# Fitting a nanobody to a bacterial prolyl isomerase

The target, a bacterial peptidyl-prolyl cis-trans isomerase, presents a cluster of aromatic side chains bordered by loops that mix hydrophobic and polar residues. The chemical problem is to cover the nonpolar surface without stranding polar groups that would otherwise bond to water.

Target sequence: MKINPAAKAAVGAKGGKEEEQHPRPKLALDAAFKKQRSGLEIYVERPGDGRKIEKGSKVTVHYEGWLADSFAPFDSSRAKRKPYTLEQGAGKVIAGWEEALAGVRQGTKLQIRIPAKLAYGPQGVPQMDIPPSANLIFKIEILKVEPPQDTPKNGRARVIA

Starting nanobody (VHH): EVQLVESGGGLVQPGGSLRLSCAASGFTFSTYWMSWVRQAPGKGLEWIGTIAPDGDTKYNPSLKSLVTISRDNSKNTLYLQMNSLRAEDTATYYCAAVDLSGFKLGEALKWYWGQGTTVTVSS

In silico complex, binder last:
Amino acid sequence: MKINPAAKAAVGAKGGKEEEQHPRPKLALDAAFKKQRSGLEIYVERPGDGRKIEKGSKVTVHYEGWLADSFAPFDSSRAKRKPYTLEQGAGKVIAGWEEALAGVRQGTKLQIRIPAKLAYGPQGVPQMDIPPSANLIFKIEILKVEPPQDTPKNGRARVIA
Amino acid sequence: EVQLVESGGGLVQPGGSLRLSCAASGFTFSTYWMSWVRQAPGKGLEWIGTIAPDGDTKYNPSLKSLVTISRDNSKNTLYLQMNSLRAEDTATYYCAAVDLSGFKLGEALKWYWGQGTTVTVSS
């Protein structure tokens, strides 16, 4: 006896309110993600072969973000084709990003599942429709990695007034 | 330094009311979003609500009928009014602050937290 094929057909047949449950984005299966001690889950979709991210690196990415429970997109529907540049280790992005990008090479594509404690915590960001205790999913592509900026090599120290 | 100090906790009878206060210092209170969050014994954190600098307030839908959040920017004080209290409202209540002006998705937030005040609802 075949197992119920009607469930598969019903997903696509009457779609008027289906968008309220948001389609699952194209992500790896849950079993493919490697869970870190922090609770962060990482899947390397494509390993890069370029420069490695280190503390102080300038990293340019494309990203897409979703709420993990509903798959509601919270960023990609509003941000169009504008890469984001961050400095690794500067605390400018959520903790889950800082951990996920550490040691990653230019050209890498990641999928990451970020628990709320490494994202926006129990308050969420209601202004941006990120609910309390929201777990997040991101796809991140590492477009460019620039090395850390050091003190100038010509013997000039930082000016002390 | 940023300080948030909650007060007004204590023992209250079921059906009673209680008003908690959070005194803030060390930042420009009038430009910050302020939140109340609680933690019942053995449970995770539960968001109660957030009030914006201009007074616009969002509540946890399950608590909306029981609580009112207000702020007095001239006194740097956040308030939580709770009514019709029940035993399940027993918790430590925390005040929290964040600046969401200019916030972009994916950016880190710096939350400041108080140490909490304990409310016990018991006969």

All structures here are computed, and every stated effect on binding comes from a calculation on the interface rather than a measurement. Numbering is sequential along each chain, with no antibody scheme. Each variant is built on the current lead and compared with it. The first lead is the starting nanobody, which has no reliable placement on the target.

## 1. L100Q+L105V

Predicted affinity falls with L100Q+L105V, both in the binder's CDR3. One leucine becomes polar and the other shorter, so lost hydrophobic surface may be the cause, but neither model is certain enough to supply contacts.

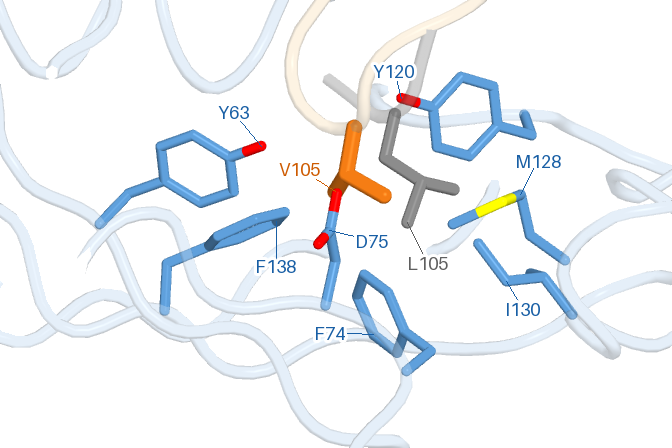
L105V near target Phe74, Asp75 and Ile130, with the old side chain gray, the new one orange and target residues blue. Throughout, dashed lines are the polar contacts of just the one model drawn; the text follows the consensus of the predictions, so the two can differ.

## 2. F103N+L105R+L109M

The combination F103N+L105R+L109M is predicted to impair binding. CDR3 trades an aromatic ring for an amide, one leucine for a positive charge and another for flexible methionine. With the binding mode unresolved, no single substitution can be blamed.

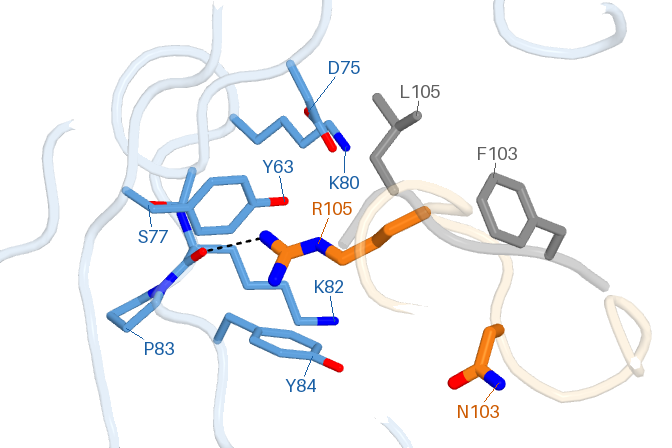
L105R and F103N, with target residues including Tyr63, Asp75 and Tyr84.

## 3. K58L

K58L, in CDR2, leaves predicted affinity essentially unchanged. Replacing this charge with a branched hydrocarbon does not settle where the nanobody sits, and the lysine stays.

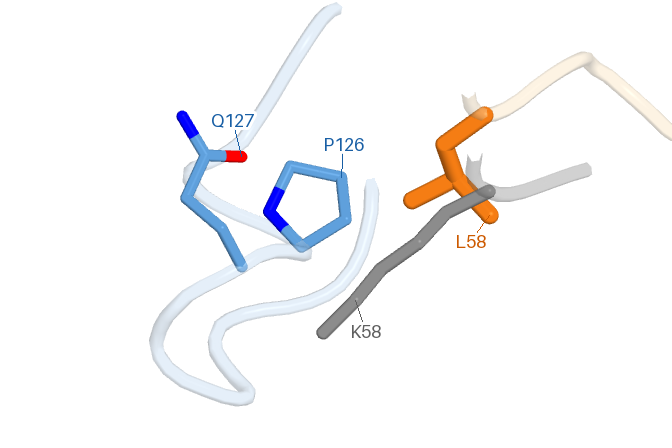
K58L beside target Pro126 and Gln127.

## 4. L100V+F103R+L109G

Together, L100V+F103R+L109G are predicted to destabilize the complex. All three reduce the hydrophobic character of CDR3, and glycine may also loosen the loop. That reading rests on chemistry alone, since there are no trustworthy contacts.

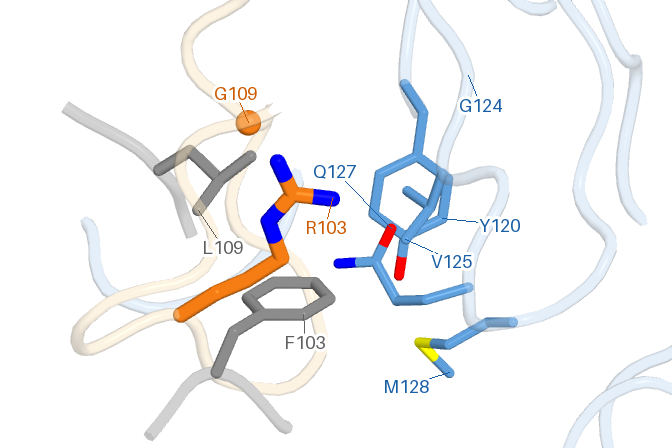
F103R and L109G, with target residues including Tyr120, Val125 and Met128.

## 5. F103M

With F103M alone, predicted affinity falls. Methionine keeps this CDR3 position hydrophobic but lacks the flat, rigid ring. Shape may therefore matter here, although the placement remains uncertain.

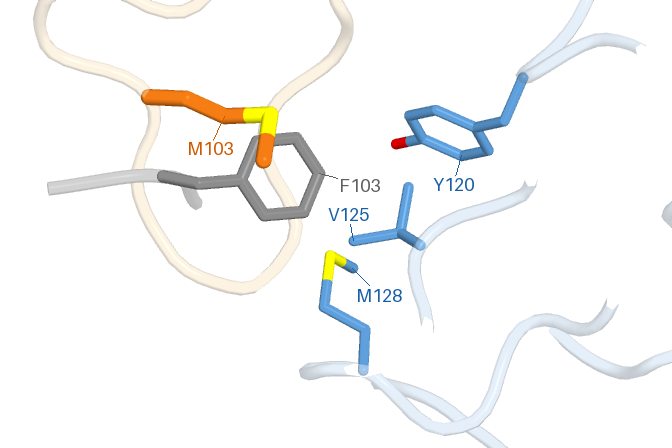
F103M with target Tyr120, Val125 and Met128.

## 6. L109D

L109D is predicted to impair binding. A short carboxylate replaces a CDR3 leucine and would be costly to bury, but the models cannot establish what either side chain faces.

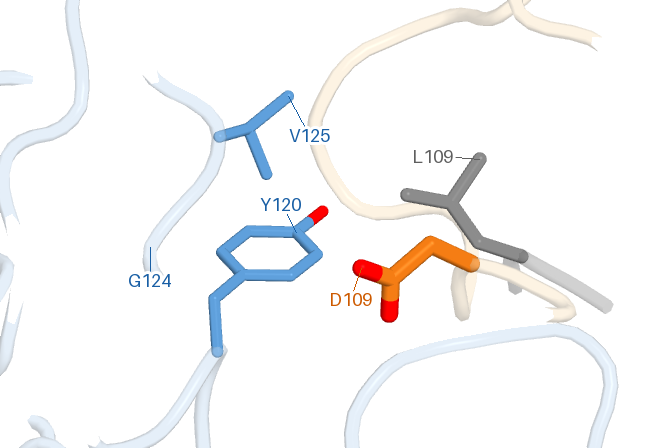
L109D, with the old binder laid onto the new pose, near target Tyr120, Gly124 and Val125.

## 7. K58R+A108G

Predicted affinity drops with K58R+A108G. Arginine preserves the CDR2 charge, while glycine removes a methyl group and frees the CDR3 backbone. No dependable contacts explain the result, and the starting sequence remains the current lead.

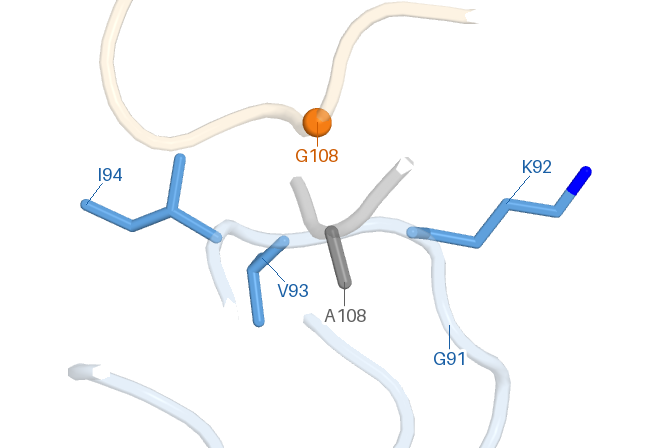
A108G alongside target Gly91, Lys92, Val93 and Ile94.

## 8. E107F

E107F raises predicted affinity sharply and becomes the current lead. The nanobody now adopts a well-defined position, with its new CDR3 Phe107 lying against target Tyr84 and hydrogen-bonding through its backbone to target Tyr120.

A ring plausibly suits this aromatic neighbourhood better than glutamate, which is expensive to strip of water. The gain could come from adding the ring, removing the charge or both.

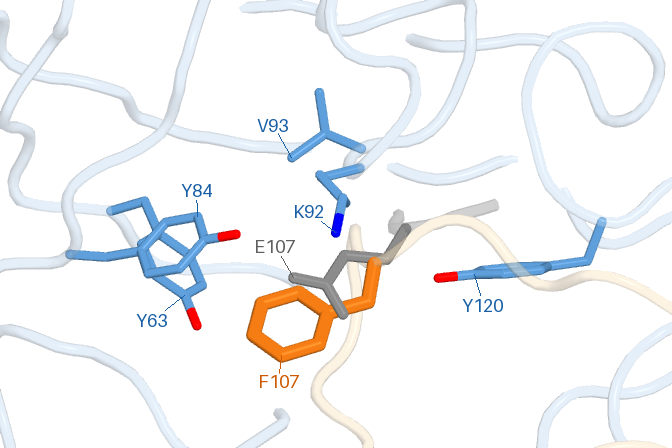
E107F, with the old binder laid onto the new pose, near target Tyr63, Tyr84, Lys92 and Tyr120.

## 9. A52I+F103Y

A52I+F103Y is predicted to destabilize the complex severely. In the current lead, CDR2 Ala52 only grazes target Gln127, while Phe103 nestles against target Tyr120, Met128 and Ile130. The variant loses this defined placement. Isoleucine may crowd the target loop, or the tyrosine hydroxyl may lack a partner among largely nonpolar neighbours; the two effects cannot be separated.

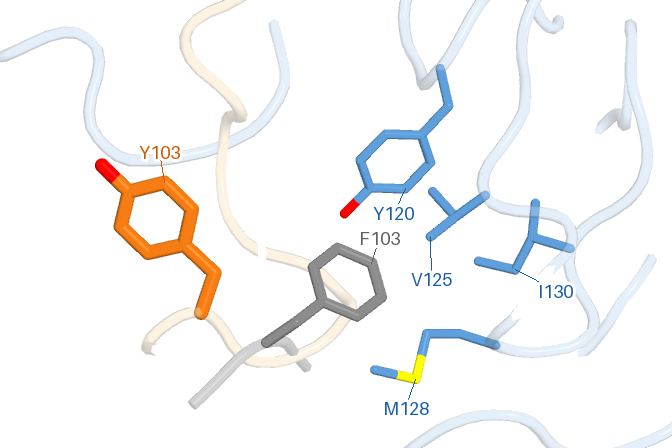
F103Y among target Tyr120, Val125, Met128 and Ile130.

## 10. L100Y

Predicted affinity falls steeply with L100Y. Binder Leu100 rests against target Val125, Gln127 and Met128, whereas the tyrosine variant cannot be placed reliably. A longer, rigid ring with a polar tip probably fits this loop surface less well than leucine.

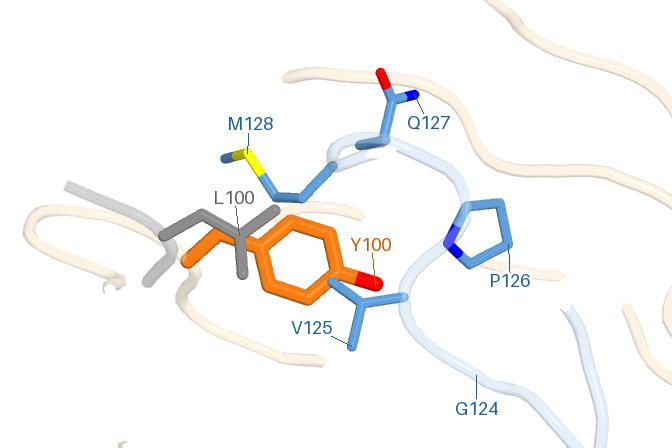
L100Y beside the target loop from Gly124 to Met128.

## 11. T50N+A108K

The pair T50N+A108K is predicted to impair binding greatly. Beforehand, CDR2 Thr50 touches target Gln127, and CDR3 Ala108 sits against target Lys92 and Val93, sharing a main-chain hydrogen bond with Lys92. Afterwards, no clear binding mode remains. A lysine this close to target Lys92 could bring crowding and charge repulsion, though the asparagine may also contribute.

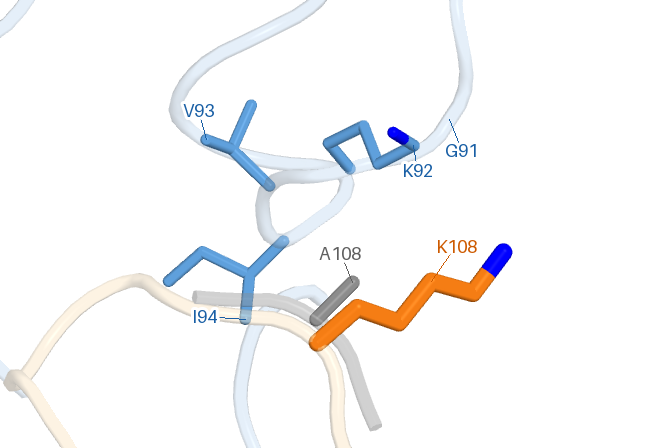
A108K with target Gly91, Lys92, Val93 and Ile94.

## 12. F103M

F103M, now in the presence of Phe107, causes a large fall in predicted affinity. The binder's Phe103 ring contacts target Tyr120, Met128 and Ile130, and with methionine the arrangement becomes uncertain. Since methionine loses in both backgrounds, hydrophobicity alone seems insufficient, and a broad aromatic face is the likely need.

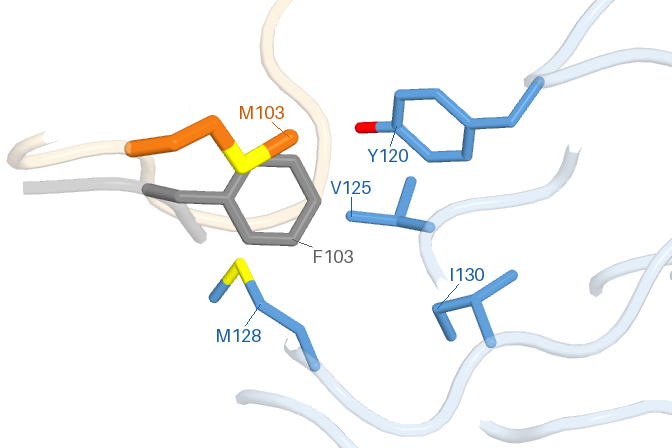
F103M amid target Tyr120, Val125, Met128 and Ile130.

## 13. K58F+F103W+G106L

K58F+F103W+G106L is predicted to stabilize the complex greatly, and all three substitutions join E107F in the current lead.

Binder Gly106 already forms backbone hydrogen bonds to target Tyr120 and the main chain of target Ile94. Leu106 keeps them and extends a side chain among target Tyr63, Tyr84, Trp97 and Phe138, an aromatic pocket well suited to a branched hydrocarbon. Trp103 retains the contact with target Tyr120 but meets Val125 in place of Met128 and Ile130. In CDR2, Phe58 gives up the lysine's salt bridge to target Asp129, stays against Gln127 and adds Pro126.

The nanobody also shifts. Its Leu105 reaches target Asp75, while Thr50 leaves target Gln127 and Leu100 leaves target Val125. Binder Lys104 is no longer near the like charge of target Lys80. Filling the pocket is an attractive explanation for the gain, but no variant isolates it.

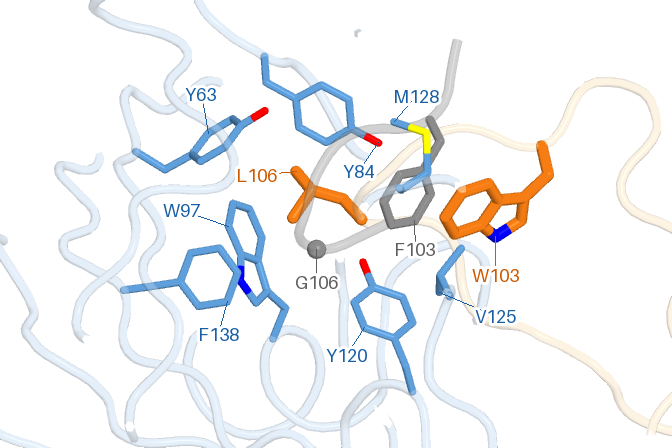
G106L and F103W with target Tyr63, Tyr84, Trp97, Tyr120, Val125, Met128 and Phe138.

## 14. K104R

K104R makes no appreciable difference to predicted binding. Neither side chain engages the target consistently from this CDR3 position, and the charge is conserved, so the current lead keeps Lys104.

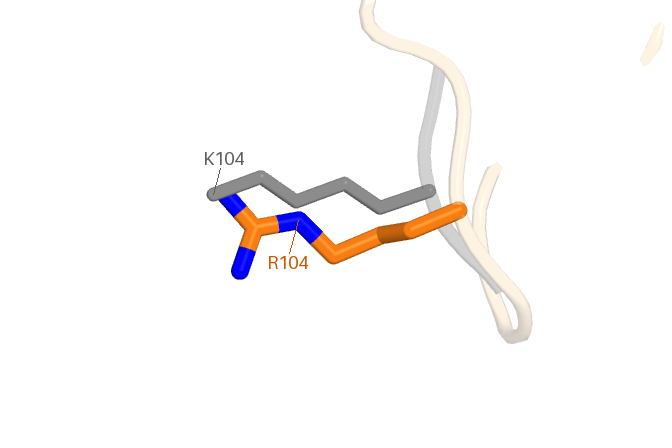
K104R, with no target residue close enough to be drawn.

## 15. W33T+F107Y

Predicted affinity rises with W33T+F107Y, and both substitutions are kept. In CDR1, bulky Trp33 leans on target Gln127, whereas the small Thr33 hydrogen-bonds to it. Binder Phe107 lies against target Lys92 in the shifted complex, and Tyr107 preserves that contact. The new hydrogen bond may account for the gain, but a contribution from the tyrosine cannot be excluded.

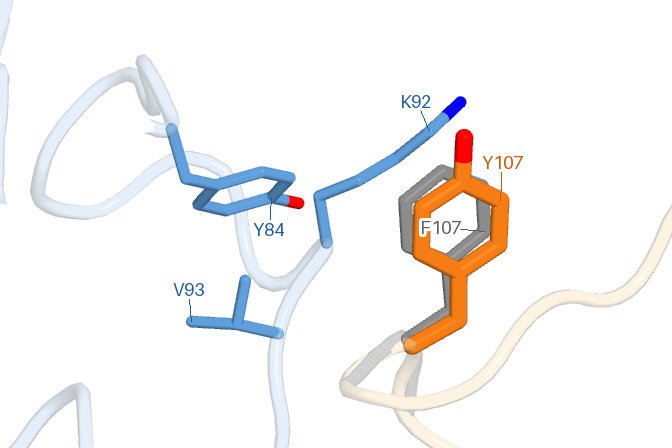
F107Y near target Tyr84, Lys92 and Val93.

## The resulting design

The best design is variant 15, which carries W33T+K58F+F103W+G106L+E107Y relative to the start. Its predicted affinity is far higher than that of the starting nanobody, and its interface is modelled with confidence.

Final sequence: EVQLVESGGGLVQPGGSLRLSCAASGFTFSTYTMSWVRQAPGKGLEWIGTIAPDGDTFYNPSLKSLVTISRDNSKNTLYLQMNSLRAEDTATYYCAAVDLSGWKLLYALKWYWGQGTTVTVSS

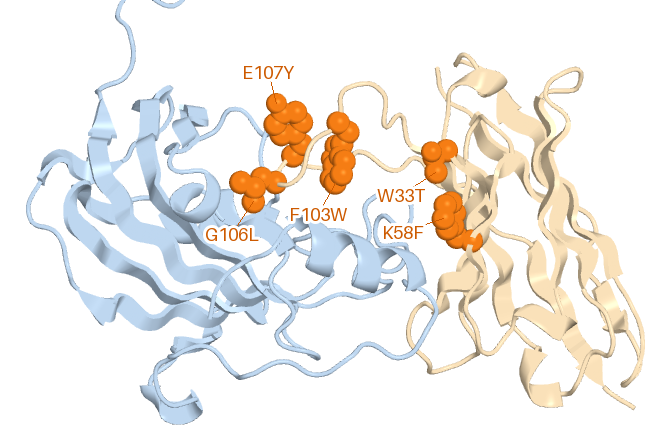
The whole final complex, with the target pale blue, the binder pale orange and side chains that differ from the start as orange spheres.

## What this target wants from a binder

The predictions favor a hydrophobic CDR3 secured by backbone hydrogen bonds. Leu106 occupies the target's aromatic pocket, and the main chains of binder residues 106 and 108 pair with target Ile94 and Lys92. Position 107 prefers an aromatic ring to glutamate, the only gain traced to a single substitution. Position 103 suits phenylalanine or tryptophan against target Tyr120. Leucines extend the nonpolar surface, with Leu105 on target Phe74, Asp75 and Ile130, and Leu109 on target Tyr120.

A second patch holds the target loop from Pro122 to Pro132. Binder Thr33 offers a hydrogen bond to Gln127, while Thr50 and Phe58 cover Pro126. Binder Val37, Trp47, Trp111 and Trp113 surround target Gln123, and Leu45 meets target Pro122, although no variant tests these contacts.

The predictions argue against methionine at binder position 103, tyrosine at 100 and aspartate at 109. Less certainly, because the evidence comes from combined substitutions, they also disfavor asparagine, arginine or tyrosine at 103, shortening or charging Leu105, and replacing Ala108 with glycine or lysine.